User: The target is a DUF1902 domain-containing protein from Alphaproteobacteria.

Target sequence: MQKSFYVRALWDDDVKRWYSESDIHGLAIETDTLDEFEEVLFDVAADLIIANHFSKDDIASMPLRELMPAIVWERPREKAA

Starting minibinder: SPLTKEEIKNLIIQAFGEEEAKEYVKVLEEVLGPEGWVEEFNEIVADFGERAKNPRFARFLAKAFAIRVALRQ

Predicted structure:
């Protein structure tokens, strides 16, 4: 079974920024917009997941499909189009 | 519909830049075969369904795929 990780963007109304809540170790994102948040998320997540959530033994032995992590990212619905 | 080899190469270029992407593609071809890596990636994409239509997520998948295949050799 593939590993699954969650990421939420939470709004900090004091500083007017989005910040991350996640089970990806090492993930710490803070941005002015959700587009920036999503861009940073998908830019860094593969490296963090590989570094922090898989052992060398996992990578060597698991079926390749099981090494493909799922990210549960539900982009907040701030505004309708 | 399945991604073409060129579309997947473009995702790898977006993730790593042109020079590094060329090295990852060489490794993908060596480990999984000249066409096999394309077939394998498309099977992974199919497993994610609608999520894979998000271009940023597709780039994430291509990056993760290339790194993991490279780490297995």

Reply: Every structure and outcome here is computed by a predictive model, with nothing measured in a lab.

User: If the binder carries F48I, is its binding predicted to get stronger?

Reply: No, it is predicted to weaken. Binder Phe48, on helix 3, rests against target Met68, Pro69 and Ala70. With isoleucine the binder cannot be placed reliably, perhaps because a shorter, branched side chain covers that stretch poorly. The starting design remains the template, the best so far.

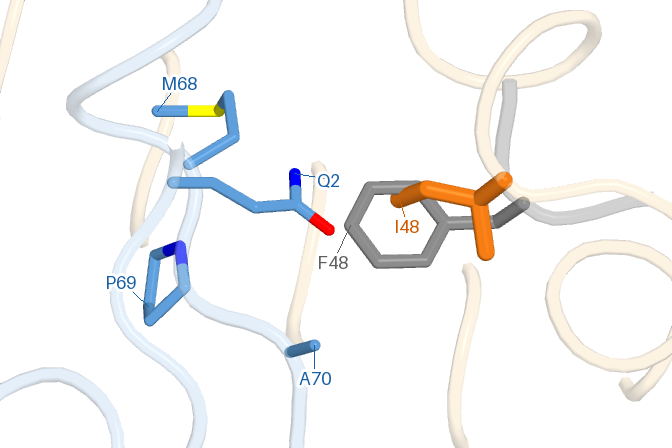
F48I is overlaid on the template's pose, with the old side chain gray, the new one orange and target Met68, Pro69 and Ala70 blue. Only one of the repeated predictions is pictured each time, with dashes for its possible hydrogen bonds; the text goes by what most predictions agree on, which may be fewer bonds.

User: Do L32F and R72Q make a weaker binder?

Reply: Yes, weaker in the prediction, so both are dropped. Binder position 32 only grazes target Leu64 either way. On helix 4, Arg72 hydrogen-bonds to the backbone of target Ile59 and Met62 and touches Ile59 and Leu64; the shorter glutamine keeps only the Ile59 contacts. Either swap could be responsible.

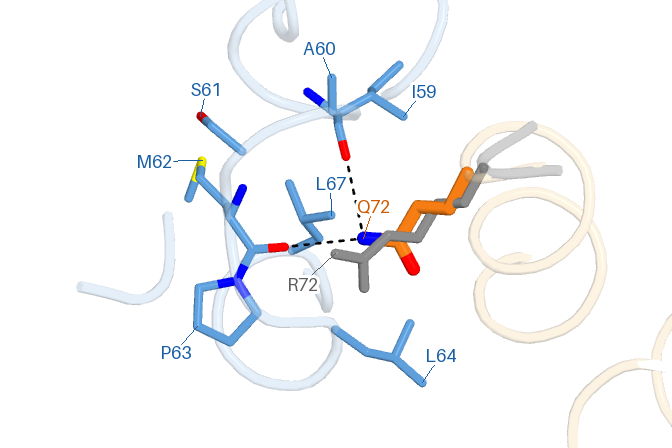
R72Q is shown with target Ile59, Met62 and Leu64.

User: Do F48V, F60V and R68D cost us any binding?

Reply: Yes, a large loss is predicted, with no dependable placement. Besides shrinking Phe48, this mutant removes the Phe60 ring from a hydrophobic patch of target Phe42, Ala45, Ala46, Ile49, Pro69 and Ile71. It also puts a short acid where binder Arg68 lies along target Ile50, Leu67 and Met68. All three plausibly sacrifice nonpolar contact.

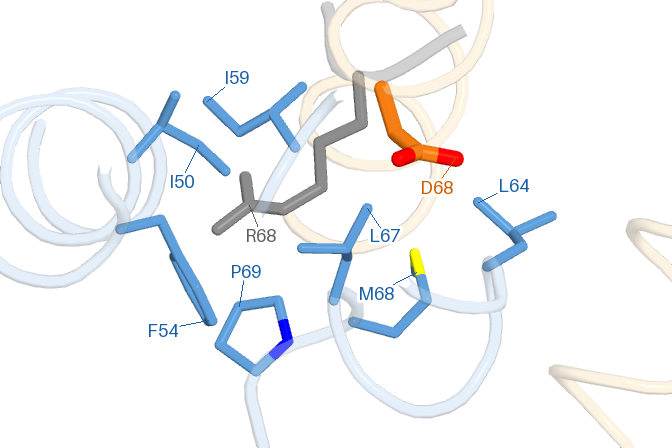
R68D is shown with target Ile50, Leu67 and Met68.

User: Would E40L, F57Y and F65V strengthen binding?

Reply: No, it is expected to weaken sharply. In the template, binder Glu40 touches target Leu64, Phe57 meets Phe42, and Phe65 meets Met68. Losing the Phe65 ring may leave a gap, but the mutant's position is uncertain and no swap is isolated.

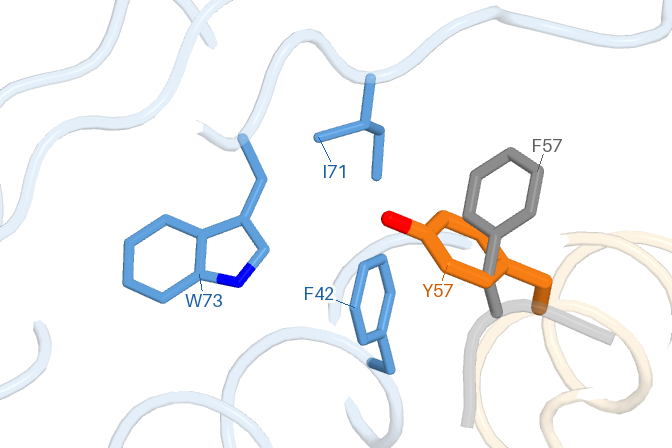
F57Y is overlaid on the template's pose near target Phe42 and Ile71.

User: Do D47V, N54S and R72I make a weaker binder?

Reply: Yes, far weaker as modelled, and its docking is unresolved. Valine cannot keep binder Asp47's salt bridge to target Arg65, serine may fall short of Asn54's hydrogen bond to target Glu38, and isoleucine cannot supply Arg72's hydrogen bonds. The combined polar losses may explain it.

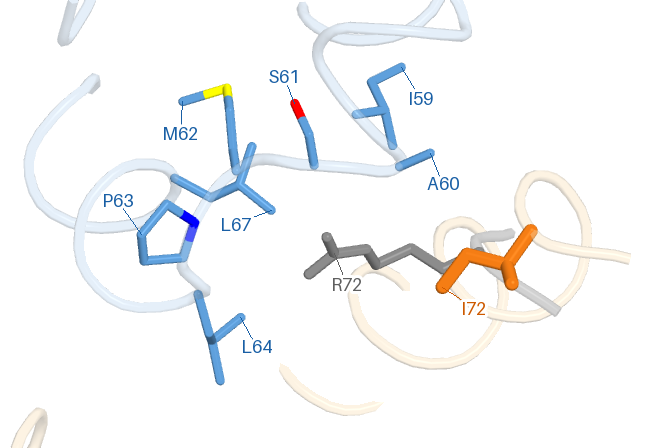
R72I is shown with target Ile59, Met62 and Leu64.

User: Does F60W alone cost us anything?

Reply: Yes, much of the predicted binding is lost, and no reliable complex emerges. Tryptophan is still aromatic, so its double ring is probably too bulky for the space among target Phe42, Ala46 and Ile71.

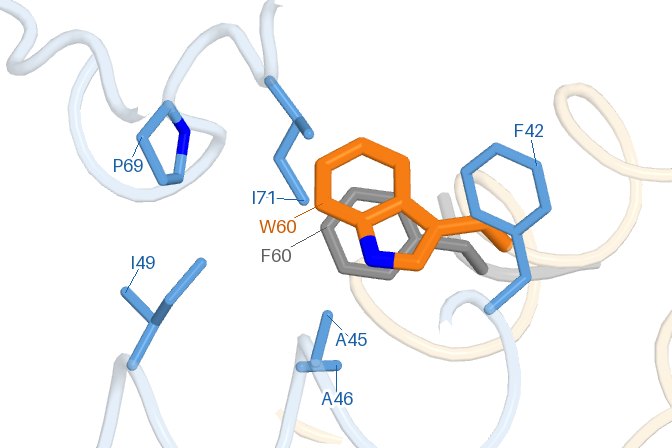
F60W is shown with target Phe42, Ala46, Pro69 and Ile71.

User: With D47E, F60V and L71A, would binding get stronger?

Reply: No, it is predicted to fall steeply, again without a clear placement. Glutamate keeps binder position 47 acidic, but valine probably underfills the Phe60 patch, and alanine trims binder Leu71 where it meets target Ile59. The template is still the starting design.

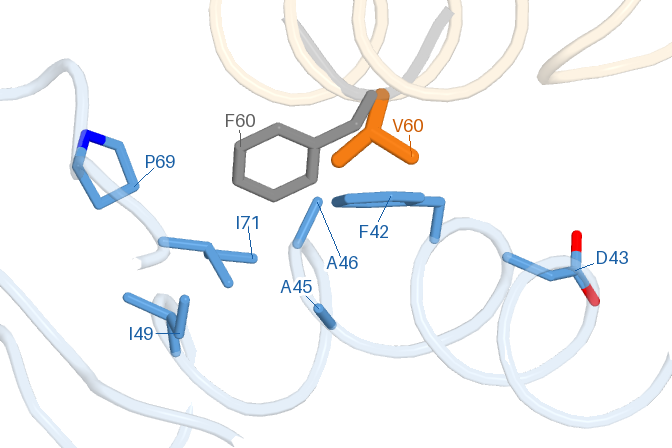
F60V is overlaid on the template's pose among target Phe42, Ala46 and Ile71.

User: Do E20K and F60Y make a weaker binder?

Reply: No, a stronger one by prediction, and it becomes the template. Tyr60 keeps most of the ring's contacts and adds a hydrogen bond to the backbone of target Pro69. Binder Ile44 also gains contact with target Arg65, and Arg68 a hydrogen bond to the Ala46 backbone. Position 20, on helix 2, has no lasting target contact either way, so tyrosine is the likelier contributor, though the swaps are not separated.

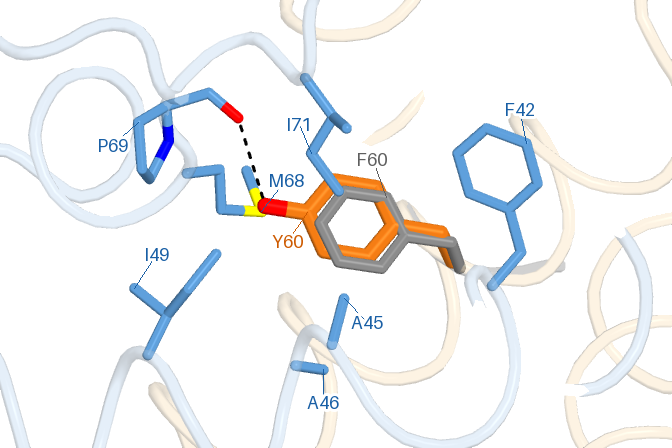
F60Y is shown with target Phe42, Ala46, Pro69 and Ile71.

User: Does R68L cost us any binding?

Reply: No, it brings a large predicted gain and is carried forward. Binder Arg68 hydrogen-bonds to the backbone of target Ala46 and Leu67. Leucine gives up those bonds, keeps contact with Ile50 and Leu67, and adds Phe54 and Ile59. This greasy pocket apparently prefers a compact hydrocarbon to a charged group.

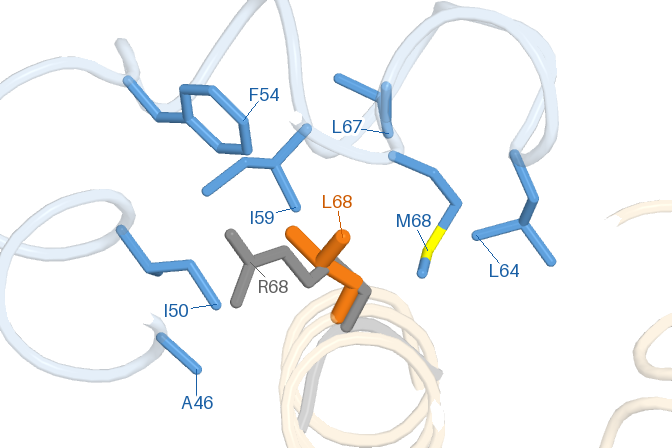
R68L is shown with target Ile50, Phe54, Ile59 and Leu67.

User: Would F48K, R56M and Y60R strengthen binding?

Reply: No, it is predicted to weaken greatly. Lys48 finds backbone hydrogen bonds but leaves target Ala70. Met56 forfeits Arg56's salt bridges to target Glu38 and Glu39. Arg60 keeps the Pro69 hydrogen bond but leaves Ala45 and Ala46, and the binder's salt bridges to target Arg65 vanish too. Charge seems misplaced here: added at nonpolar sites and removed beside acids.

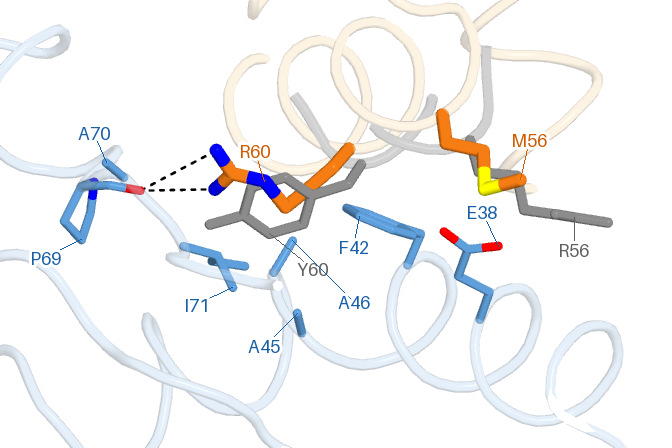
Y60R and R56M are shown with target Glu38, Phe42, Pro69 and Ile71.

User: Do D47Y and L68W make a weaker binder?

Reply: Yes, much weaker in the model. Tyr47 reaches target Gln2 and still touches Arg65, but the salt bridge is gone, as is binder Ile44's contact there. Trp68 keeps leucine's partners and adds target Met68 and a hydrogen bond to the Leu67 backbone. The lost charge pair or crowding may outweigh these additions.

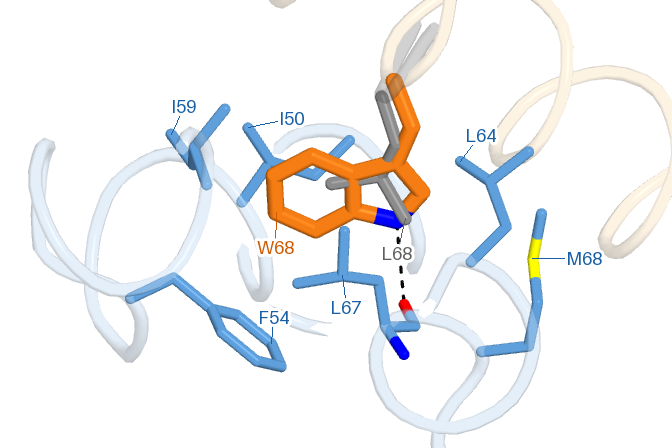
L68W is shown with target Ile50, Phe54, Leu67 and Met68.

User: Do D47E and R59Y cost us anything?

Reply: No cost; predicted binding holds about level, so the template stays. Glu47 preserves the salt bridge to target Arg65. On helix 4, Tyr59 trades arginine's salt bridge with target Glu39 for contact with Phe42 and a hydrogen bond to Asp43. Gains and losses elsewhere appear to cancel.

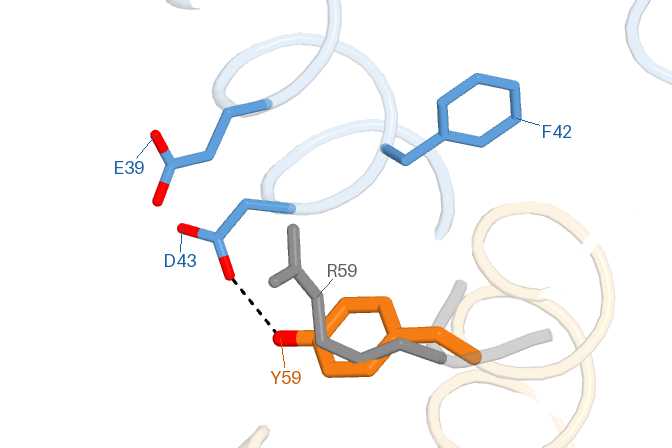
R59Y is shown with target Glu39, Phe42 and Asp43.

User: With R51K, would binding get stronger?

Reply: No, it is expected to stay about the same, and the swap is not kept. From this binder loop, lysine donates a hydrogen bond to the backbone of target Ile71, just as arginine does.

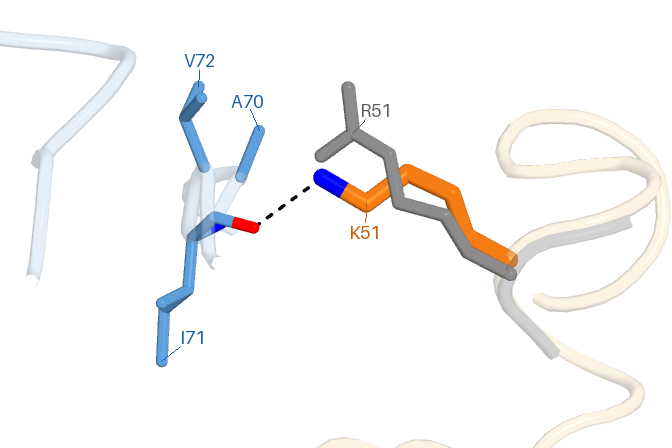
R51K is shown with target Ala70, Ile71 and Val72.

User: Do F48M and Y60I make a weaker binder?

Reply: Yes, weaker by prediction. Met48 slips off target Met68 and Ala70, only brushing Gln2 and Pro69. Ile60 loses Ala45, Ala46 and the Pro69 hydrogen bond, and nearby binder contacts with target Glu38 and Ile71 fade. Hydrophobicity alone seems insufficient; ring shape probably matters.

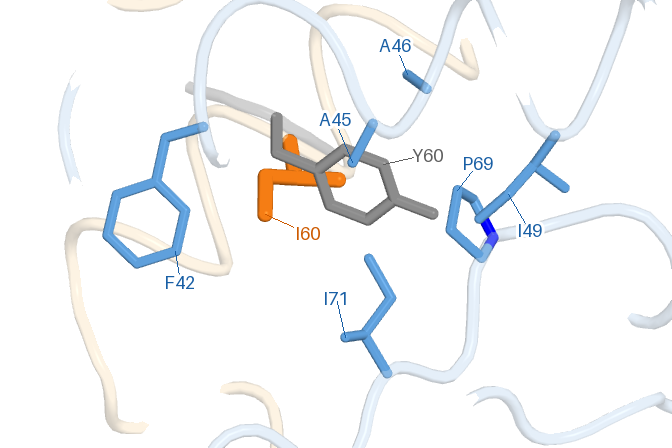
Y60I is shown with target Phe42, Ala45, Ala46 and Pro69.

User: Do F57L, L68R and R72E cost us any binding?

Reply: Yes, the predicted loss is large, and the binder has no trustworthy placement. Leu57 removes a ring beside target Phe42, and Arg68 reverses the favorable leucine swap. Glu72, normally ionized, cannot donate Arg72's hydrogen bonds to the target backbone. Each could contribute.

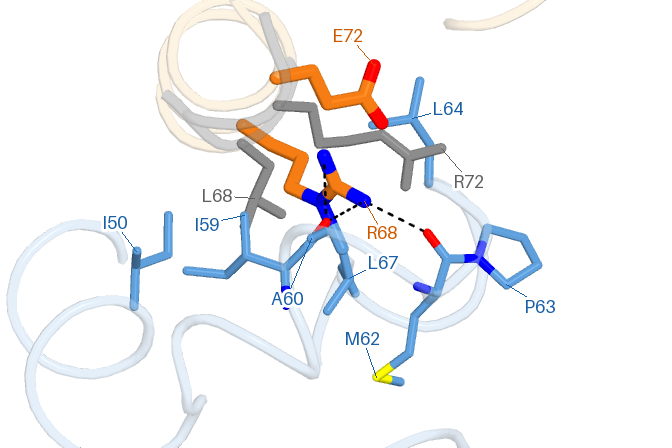
L68R and R72E are shown with target Ile50, Ile59, Met62 and Leu67.

User: Would E43Q, R51E and R72Q strengthen binding?

Reply: Yes, it is predicted to get stronger, making this the template. Gln43, on helix 3, touches target Arg65 without the former salt bridge, and Glu51 loses the hydrogen bond to target Ile71. Gln72 leaves target Leu64 but this time keeps the backbone bonds to Ile59 and Met62. Binder Glu40 gains contact with Arg65, and Ile44 with Leu64, while Arg56 pairs with target Asp35. The edited residues' own contacts do not explain the gain.

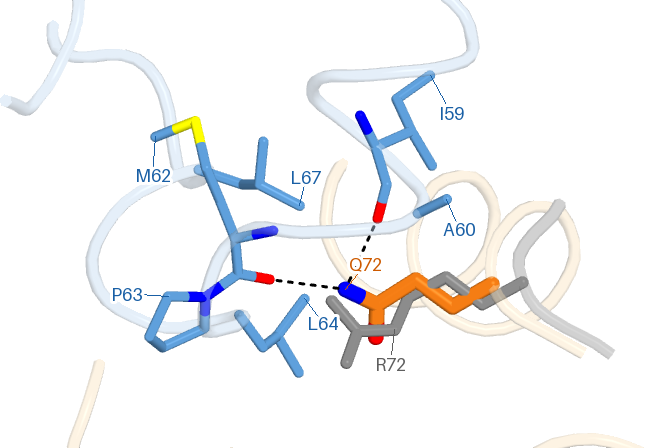
R72Q is shown with target Ile59, Met62 and Leu64.

User: Do E30K, Q43E and Y60F make a weaker binder?

Reply: No, predicted binding is essentially unchanged, and the template stays. Binder position 30 makes no persistent contact, and Glu43 restores the salt bridge to target Arg65. Phe60 fills the same patch without the Pro69 hydrogen bond, suggesting that the ring matters more than the hydroxyl.

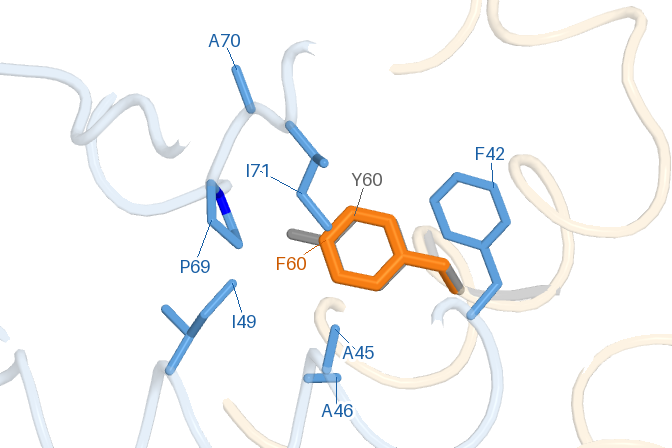
Y60F is shown with target Phe42, Ile49, Pro69 and Ile71.

User: Which design is best overall?

Reply: The template carrying E20K, E43Q, R51E, F60Y, R68L and R72Q. It is predicted to bind far better than the start, with a confidently modelled interface.

Final sequence: SPLTKEEIKNLIIQAFGEEKAKEYVKVLEEVLGPEGWVEEFNQIVADFGEEAKNPRFARYLAKAFAILVALQQ

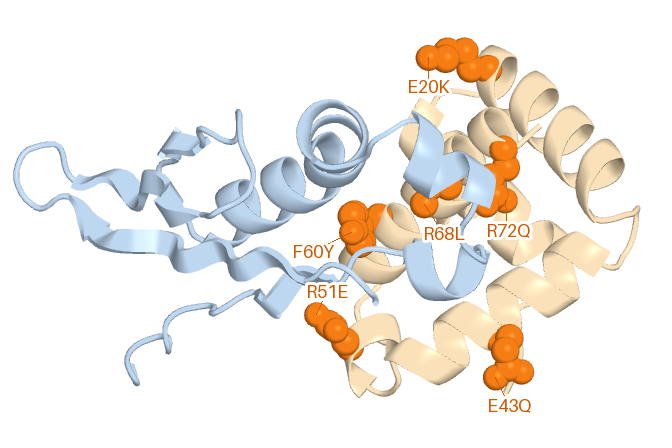
The final complex shows the target pale blue, the binder pale orange and the changed side chains as orange spheres.

User: What does this target want from a binder?

Reply: The predictions favor hydrophobic anchors of the right size: leucine at binder position 68 against target Ile50, Phe54, Ile59 and Leu67; tyrosine or phenylalanine at 60 between target Phe42 and Ile71; and phenylalanine at 48 beside target Met68 and Ala70.

With less certainty, since these changed only in combination, they favor an acid at 47 for target Arg65, arginine at 56 for the target's Asp35, Glu38 and Glu39, and a hydrogen-bond donor at 72. Binder positions 43, 51 and 59 look more tolerant.

They argue against tryptophan at 60 and probably 68, charged side chains at the three anchors, and replacing the rings at 48 or 60 with aliphatic residues.